Side-chain replacements in an antibody Fv against YybP

The target was the uncharacterized lipoprotein YybP of Bacillus subtilis: CGMLDQVNDGLNYTSEAAGYVEKVKTFAEEAPELAEKAVNDTEAKEKLEAQLESIQKAAADFNELTPPDAAAEIHRTIQEHNETLQKSAEDVLKQAEEGKVSLKELEQSDLVQNAKQITDVMGQIEKLGE

The starting Fv, numbered sequentially along each chain, was: VH: EVQLVQSGAEVKKPGASVKVSCKASGYNFIIRKIHWVRQAPGQGLEWIGYIFPLDGDTTYRRKFQGRVTMTADTSTSTVYMELSSLRSEDTAVYYCAREAIDESPRDSLDYWGQGTLVTVSS VL: DVQVTQSPSSLSASVGDRVTITCRSSQSVRDYFGYNSLSWYLHKPGKAPQLLIYEASNRASGVPDRFSGSGSGTDFTLTISSLQPEDFATYYCQQSRSYPWTFGQGTKVEIK

In silico complex, binder last:
Amino acid sequence: CGMLDQVNDGLNYTSEAAGYVEKVKTFAEEAPELAEKAVNDTEAKEKLEAQLESIQKAAADFNELTPPDAAAEIHRTIQEHNETLQKSAEDVLKQAEEGKVSLKELEQSDLVQNAKQITDVMGQIEKLGE
Amino acid sequence: EVQLVQSGAEVKKPGASVKVSCKASGYNFIIRKIHWVRQAPGQGLEWIGYIFPLDGDTTYRRKFQGRVTMTADTSTSTVYMELSSLRSEDTAVYYCAREAIDESPRDSLDYWGQGTLVTVSS
Amino acid sequence: DVQVTQSPSSLSASVGDRVTITCRSSQSVRDYFGYNSLSWYLHKPGKAPQLLIYEASNRASGVPDRFSGSGSGTDFTLTISSLQPEDFATYYCQQSRSYPWTFGQGTKVEIK
């Protein structure tokens, strides 16, 4: 790897990480309303399930990134929260398939709380490009 | 210092299109959403939509869907808003504004361009 | 859509006066994280809008102490404790809880 490869890797990582954090933010902002509607709205239930599957895949894809040295701690922090996020998303998916998901149950899960912690690092990710 | 510098005033006829530019500097352009807000004479502020330069994602207020297109050029750190099929009620000052992304201020518009007057008259 | 409505639409005041502007949203603007997604902006003719308050009650950087915000859920207030000459402007509240983002109709604060 040359100097240009390391610079490109850092810019690519920053873009990938920011994209992931934005997906997590969007999920956290939209999922509670979808869960509330899903009790009586099949379309909302299907959208919620799709978002849960999407966020699980996005988390897995993020975990496979190789961070530059400057981002190693941020990456590790997100990976730790991703483990909880993926497990909680799997559990909520199972409950949704059984017709049990509700806003109250989503609020009580670790899912949205871990999503918040992931979104809080966006400012740190911005500083990586500096 | 964060700056958003917009293109100059435009005079257009009904049915034409206008493309307003917003050049950003002083921050990481690609990871901050840019919103467009307009103010018609004697009216309040009206949100039009946003673009996320990172991936080109856009969301538009329904009344503009089909007439507005937002694009970003990362090589020049510039966002464009094009509004087509202009009508006299589209006469307004158009602003670009940057979305905050950290813990504070979150989900607000922390820096604004100087505004671009678009006048639509026959 | 979430609608936000300001009161009053305009007011006349003198330098030194206490000014209160209210903003009511048609739905709660509290997000799941507990933040009230409501901001206040100041706008003078010929100038760009300026962020004053975010998350209902936090002053933006560089905004004087005389500006304060309060409220939660659906009912919000902007207070200017002692009006200064530079404060004569139009004030807007704006919700960012859901798209489309929406602004109140504005409150014009004029010299009496």
């Amino acid at each position: 790897c040359g100097m240009l490869d390391q610079v490109n890797d850092g810019l690519n990582y920053t873009s990938e990480a920011a994209g992931y954090v934005e997906k997590v933010k969007t999920f956290a902002e939209e999922a509670p309303e979808l869960a509330e509607k899903a009790v009586n709205d099949t379309e909302a239930k299907e959208k919620l399930e799709a978002q849960l599957e999407s966020i699980q895949k996005a988390a897995a894809d993020f975990n496979e990134l190789t961070p530059p040295d400057a981002a190693a701690e941020i990456h590790r922090t997100i990976q730790e929260h991703n483990e909880t996020l993926q497990k909680s998303a799997e559990d909520v998916l199972k409950q949704a398939e059984e017709g049990k998901v509700s806003l109250k149950e989503l609020e009580q899960s670790d899912l949205v709380q871990n999503a918040k912690q992931i979104t809080d690092v966006m400012g740190q990710i911005e500083k990586l490009g500096e | 210092e964060v700056q958003l510098v917009q293109s100059g005033a435009e005079v257009k006829k009904p049915g034409a299109s206008v493309k307003v530019s917003c050049k950003a500097s002083g921050y990481n352009f690609i990871i901050r959403k840019i919103h467009w807000v307009r103010q018609a004479p004697g009216q309040g502020l009206e949100w039009i939509g946003y673009i996320f330069p990172l991936d080109g994602d856009t969301t538009y207020r329904r009344k503009f869907q089909g007439r507005v297109t937002m694009t970003a050029d990362t090589s020049t750190s510039t966002v464009y808003m094009e509004l087509s099929s202009l009508r006299s009620e589209d006469t307004a000052v158009y602003y670009c504004a940057r979305e905050a992304i950290d813990e504070s201020p979150r989900d607000s518009l922390d820096y604004w361009g100087q505004g671009t007057l678009v006048t639509v008259s026959s | 859509d979430v609608q936000v409505t300001q009161s009053p639409s305009s007011l006349s005041a003198s330098v030194g006066d206490r000014v209160t502007i209210t903003c009511r949203s048609s739905q709660s603007v509290r997000d799941y994280f507990g933040y009230n997604s409501l901001s206040w902006y100041l706008h003078k003719p010929g100038k760009a809008p300026q962020l004053l308050i975010y998350e209902a009650s936090n002053r933006a950087s560089g905004v004087p102490d005389r500006f304060s915000g309060s409220g939660s859920g659906t009912d919000f207030t902007l207070t200017i404790s002692s009006l200064q000459p530079e404060d004569f402007a139009t004030y807007y509240c704006q919700q960012s809880r859901s798209y489309p983002w929406t602004f109140g109709q504005g409150t014009k604060v004029e010299i009496k």

All structures and binding effects described here were computed, and none was measured at the bench.

1. Heavy-chain F52->Y + P105->D + R106->Y was predicted to bind more weakly than the starting design, which remained the incumbent. In CDR-H3, R106 had formed a salt bridge with target D120. The tyrosine instead hydrogen-bonded to target T119 and D120 and reached K25, which lost its salt bridge to heavy-chain D107. Either ring at position 52 rested against target E22, and neither residue at 105 made a lasting contact. The lost charge pairs may have outweighed the new bonds.

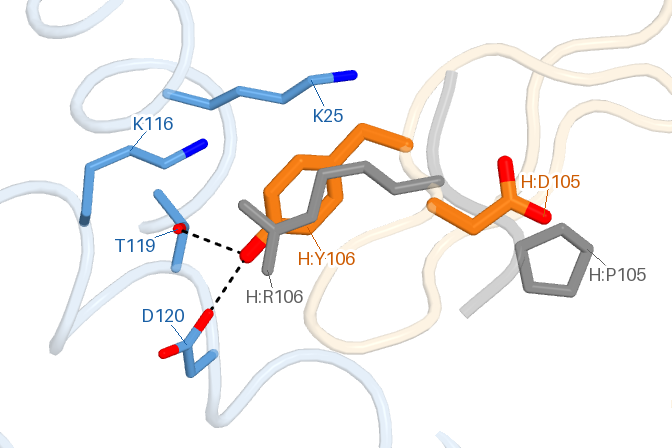
Heavy-chain R106->Y + P105->D, with old side chains in gray, new ones in orange, and target K25, K116, T119 and D120 in blue. Only one of the repeated predictions is pictured each time, with dashes for its possible hydrogen bonds; the discussion ignores those that don't recur across predictions.

2. With heavy-chain R106->Y + light-chain Y32->I, predicted binding was stronger, and this variant became the incumbent. In CDR-L1, Y32 had leaned only on target P32, whereas isoleucine settled among target A28, P32, L106, E107 and V112. A compact, branched side chain plausibly suited this largely nonpolar patch. Heavy-chain Y106 exchanged the salt bridge to target D120 for contact with K25, so neither replacement could take sole credit.

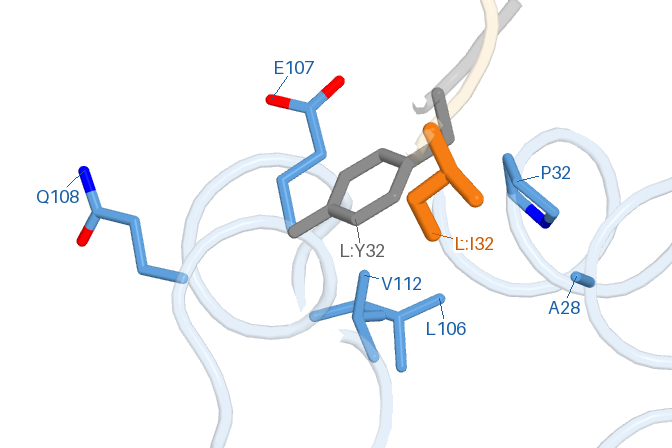
Light-chain Y32->I with target A28, P32, L106, E107 and V112.

3. Heavy-chain E99->Q + light-chain I32->Y made predicted binding far weaker and was discarded. E99, in CDR-H3, had formed a salt bridge with target K25, which the neutral glutamine only grazed. The restored tyrosine touched target P32, L103, E107 and V112 and bonded to the E107 backbone, but missed A28 and L106. Light-chain Y35 also lost its hydrogen bond to target K116. Both replacements may have contributed.

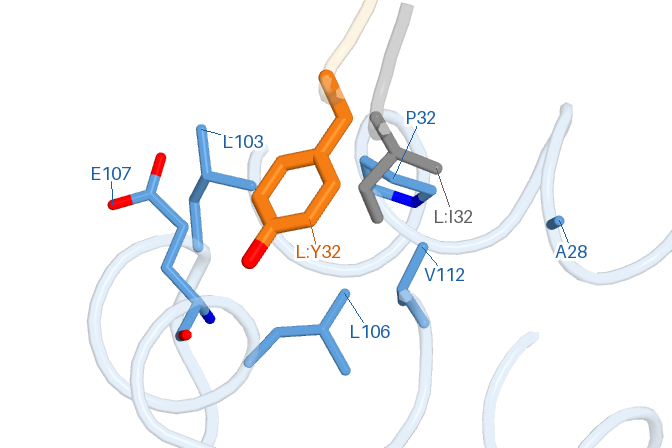
Light-chain I32->Y with target A28, P32, L103, L106, E107 and V112.

4. The variant carrying heavy-chain N28->K + F52->Y was predicted to bind more weakly, so the incumbent stood. In CDR-H1, N28 had lain against target E126. Lysine kept that contact, reached target K127 and hydrogen-bonded to the backbone of E126 and L128. Heavy-chain Y52 met target E22 as phenylalanine had, and CDR-H3 gained bonds to target T119 and D120. These contacts did not explain the decline.

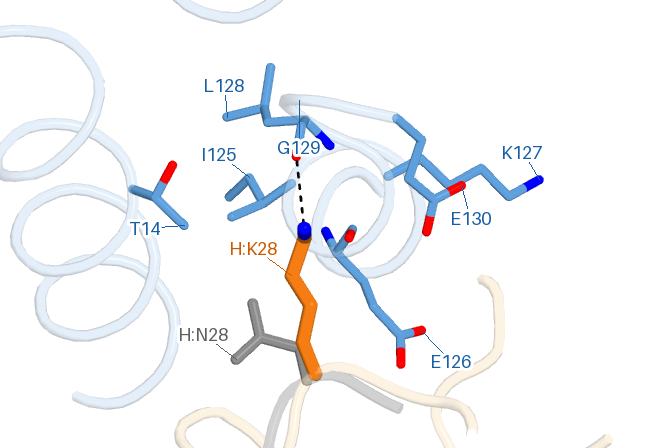
Heavy-chain N28->K with target T14 and I125 through E130.

5. Heavy-chain F52->Y + D107->W left predicted binding about the same and was not adopted. D107 had no stable partner on the target in the incumbent, while tryptophan lay against target K25 and E29 and hydrogen-bonded to the latter. Position 52 stayed against target E22. Elsewhere, heavy-chain Y106 gained bonds to target D120, but heavy-chain L54 lost touch with target A18. The added contacts brought no evident net benefit.

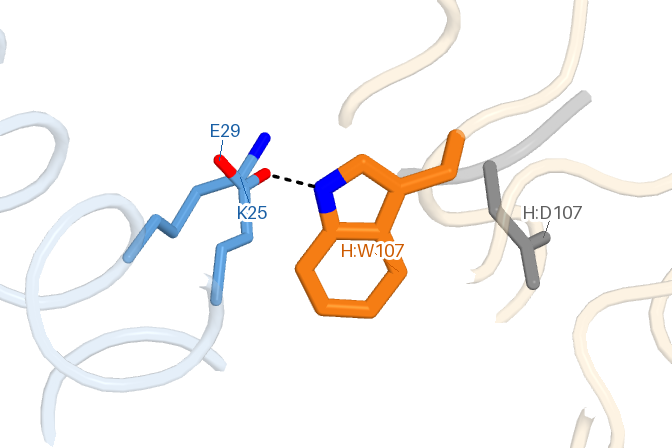
Heavy-chain D107->W with target K25 and E29.

6. Heavy-chain N28->K + heavy-chain D102->G + light-chain S37->L was predicted to bind more tightly, and all three replacements were carried forward. Lysine again bonded to the backbone of target E126 and L128, and also met T14. D102 had held a negative charge near target E126; glycine removed it and only brushed target D120, M122 and G123. Light-chain position 37 made no persistent contact before or after. Since K28 had also appeared in variant 4, relief of charge repulsion was an attractive explanation, though it was not tested alone.

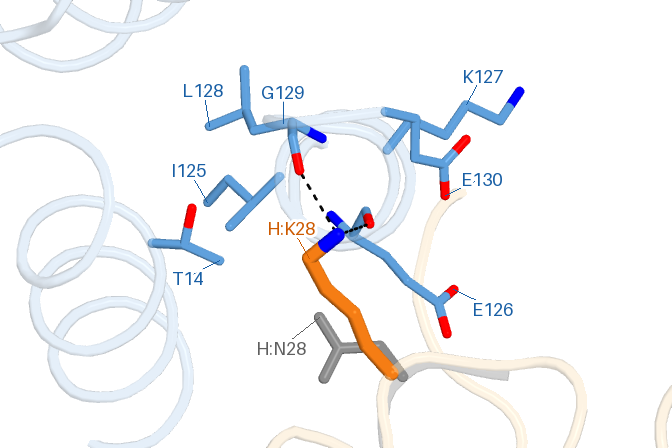
Heavy-chain N28->K with target T14, E126, K127 and L128.

7. After heavy-chain E103->R, predicted binding was essentially unchanged, and the incumbent was retained. Glutamate had only skimmed target D120, and arginine likewise skimmed T119 and D120 without forming a salt bridge. Other contacts shifted in both directions. Tolerance of a full charge reversal suggested that this CDR-H3 side chain lay at the margin of the interface.

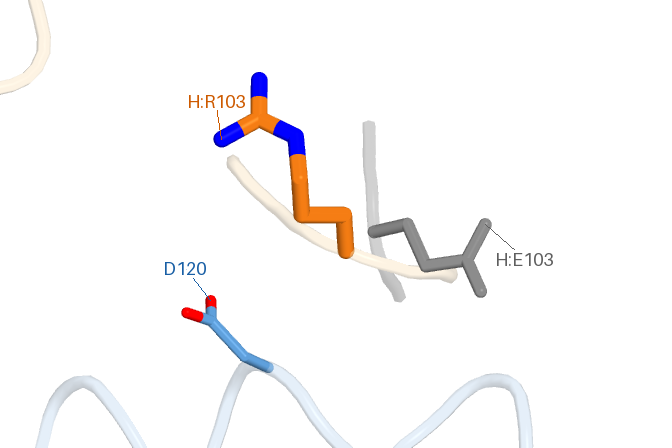
Heavy-chain E103->R with target D120.

8. Heavy-chain F52->Y + D57->G + D107->W was predicted to bind slightly more tightly and became the incumbent. In the preceding incumbent, D107 had paired with target K25 but sat near the like charge of E29. Tryptophan could accommodate both, laying its ring against the lysine and donating a hydrogen bond to the glutamate. Position 52 still met target E22, and position 57 had no regular contact. Because the replacements at 52 and 107 had together been neutral in variant 5, the small gain may have depended on G57 or on the changes adopted since.

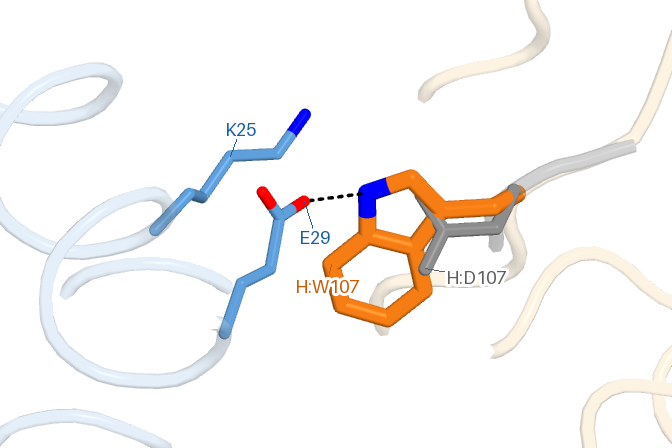
Heavy-chain D107->W shown with target K25 and E29.

9. For heavy-chain E99->L + W107->K, predicted binding was far weaker, and the variant was dropped. It removed both the salt bridge from E99 to target K25 and the ring that had spanned target K25 and E29. The complex could not be modelled reliably, so the new contacts were unknown. Taking an acid away from the target's lysine while adding a positive charge nearby was a plausible cause.

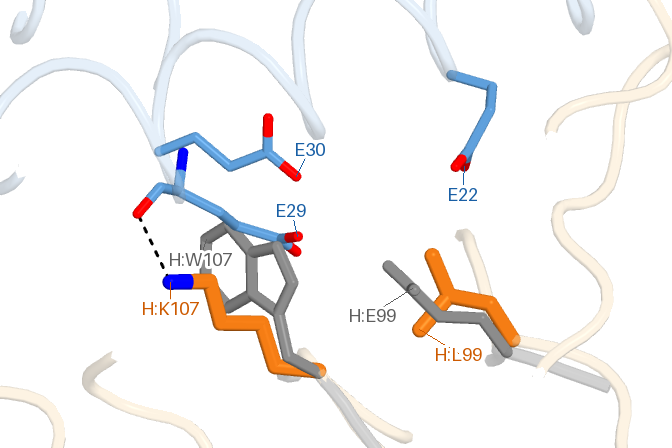
Heavy-chain E99->L + W107->K, with the earlier binder superimposed on the new pose and target E22, E29 and E30 drawn.

10. Heavy-chain Y52->K + heavy-chain G102->K + light-chain R97->K was predicted to bind much more weakly and was set aside. Despite its complementary charge, heavy-chain K52 hardly reached target E22, where the aromatic ring had rested. Heavy-chain K102 pressed against target G123, in a stretch that glycine had merely brushed. The light-chain replacement lost faint contacts with target E29 and P32. Loss of the ring or added bulk at 102 could have been responsible.

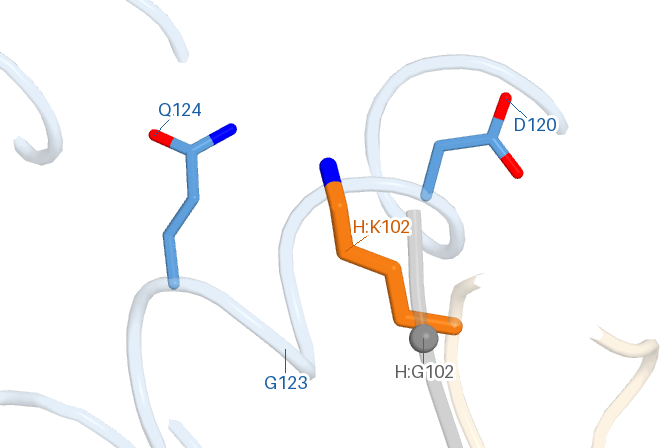
Heavy-chain G102->K with target D120, G123 and Q124.

11. Heavy-chain I101->Y + light-chain I32->Q gave far weaker predicted binding, leaving the incumbent in place. I101 had nestled against target M122 and E126, and I32 had occupied the patch around target A28, P32 and V112. No trustworthy arrangement of the complex emerged. Tyrosine may have been too bulky for the first site, or glutamine too polar for the second.

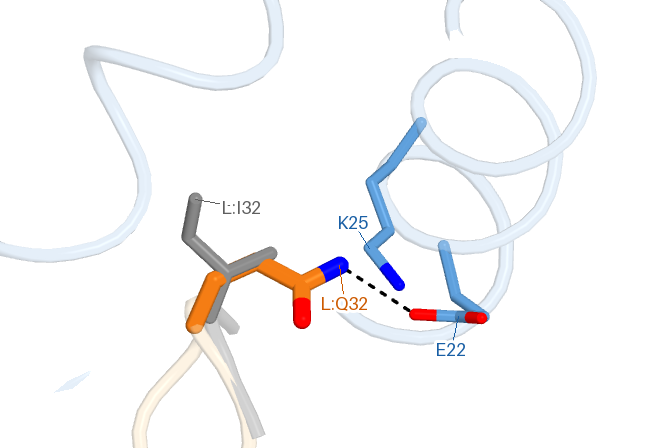
Light-chain I32->Q, with the earlier binder overlaid on the new pose and target E22 and K25 drawn.

12. With heavy-chain R32->H, predicted binding was slightly stronger, and the replacement was kept. This CDR-H1 arginine had formed a salt bridge with target E126, whereas histidine simply lay against that residue. The gain belonged to this one replacement, although the contacts did not account for it. A compact ring may have cost less to immobilize and strip of water than a long, charged side chain.

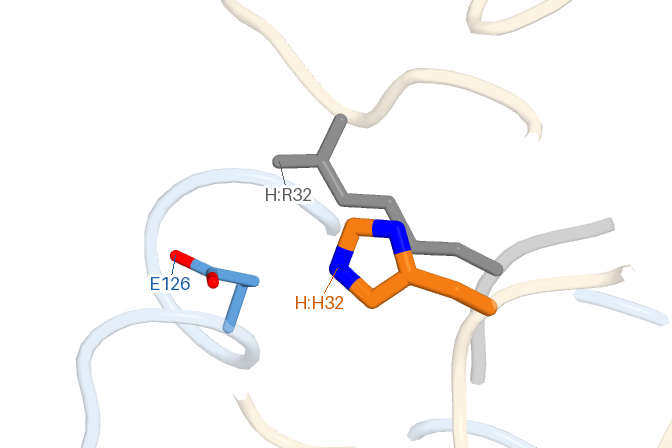
Heavy-chain R32->H with target E126.

13. Light-chain F33->E was predicted to bind far more weakly and was rejected. The phenylalanine had covered target A28, V112, A115, K116 and T119, a surface of small side chains and the hydrocarbon stem of a lysine. Glutamate might in principle have paired with that lysine, but the variant could not be placed on the target with any certainty. Loss of broad nonpolar contact was the likeliest reason.

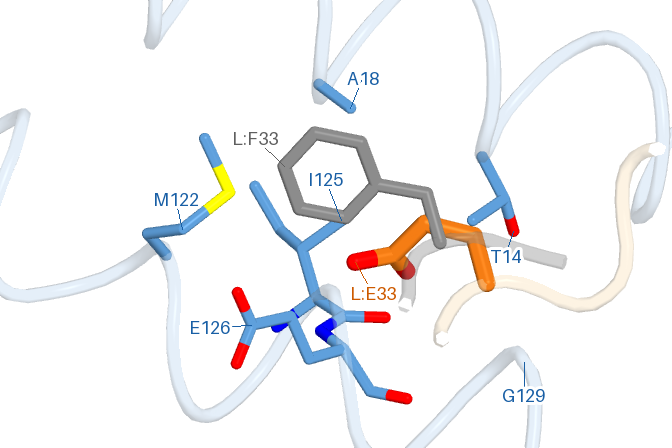
Light-chain F33->E, with the earlier binder superimposed on the new pose and target T14, A18, M122, I125, E126 and G129 drawn.

14. Heavy-chain K28->N + E103->S + W107->D led to weaker predicted binding, and the incumbent stayed. Asparagine gave up the lysine's bonds to the backbone of target E126 and L128. Aspartate recovered the salt bridge to target K25, along with the unfavorable approach to E29. Serine gained contact with target D120, which glutamate had not steadily touched. Given the tolerance at 103 in variant 7, the reversions at 28 and 107 were the more probable cause.

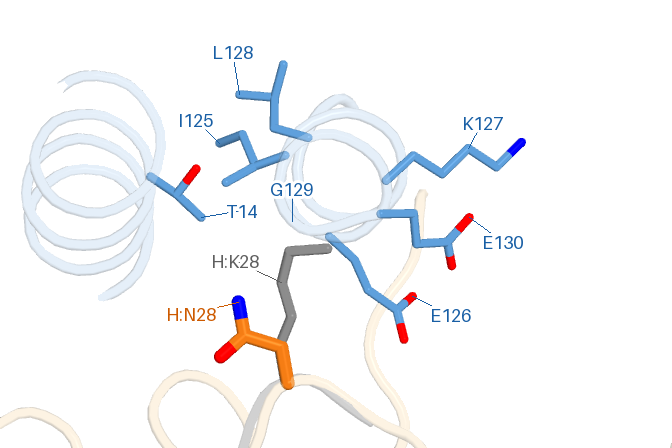
Heavy-chain K28->N with target T14 and I125 through E130.

The best design overall was variant 12, which had a confidently modelled interface and was predicted to bind far more tightly than the start. It carried heavy-chain N28->K + R32->H + F52->Y + D57->G + D102->G + R106->Y + D107->W and light-chain Y32->I + S37->L.

Its sequence was: VH: EVQLVQSGAEVKKPGASVKVSCKASGYKFIIHKIHWVRQAPGQGLEWIGYIYPLDGGTTYRRKFQGRVTMTADTSTSTVYMELSSLRSEDTAVYYCAREAIGESPYWSLDYWGQGTLVTVSS VL: DVQVTQSPSSLSASVGDRVTITCRSSQSVRDIFGYNLLSWYLHKPGKAPQLLIYEASNRASGVPDRFSGSGSGTDFTLTISSLQPEDFATYYCQQSRSYPWTFGQGTKVEIK

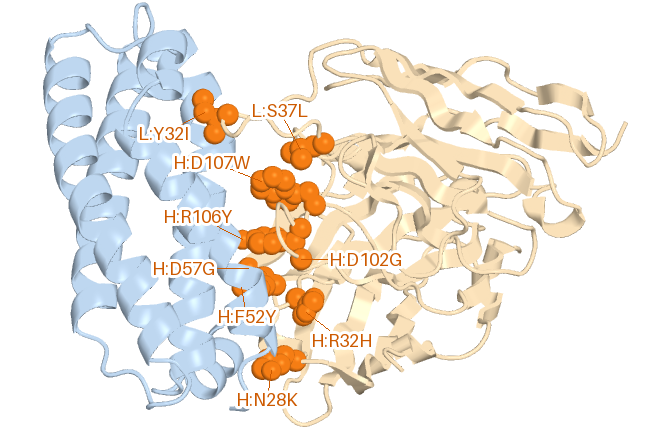
The whole final complex, with the target in pale blue, the binder in pale orange and side chains that differ from the start as orange spheres.

Against YybP, the predictions favored nonpolar light-chain side chains over the patch around target A28, P32 and V112: isoleucine at 32 and, on the most direct evidence, phenylalanine at 33. Beside them, light-chain Y35 supplied hydrogen bonds to target K116 and D120. Around target K25, they favored an acid at heavy-chain 99 accompanied by aromatic rings at 106 and 107, while target E22 was met by heavy-chain K33 and a ring at 52. Near target E126, the preferred heavy-chain set was a backbone-bonding lysine at 28, histidine at 32, isoleucines at 31 and 101, and glycine at 102.

Most of these preferences rested on combined replacements or on contacts alone. Within that limit, the predictions argued against putting polar or charged residues into the light-chain patch, removing the charge of heavy-chain E99, or placing charged side chains at heavy-chain 52 and 102. Added contacts and salt bridges did not by themselves ensure stronger predicted binding.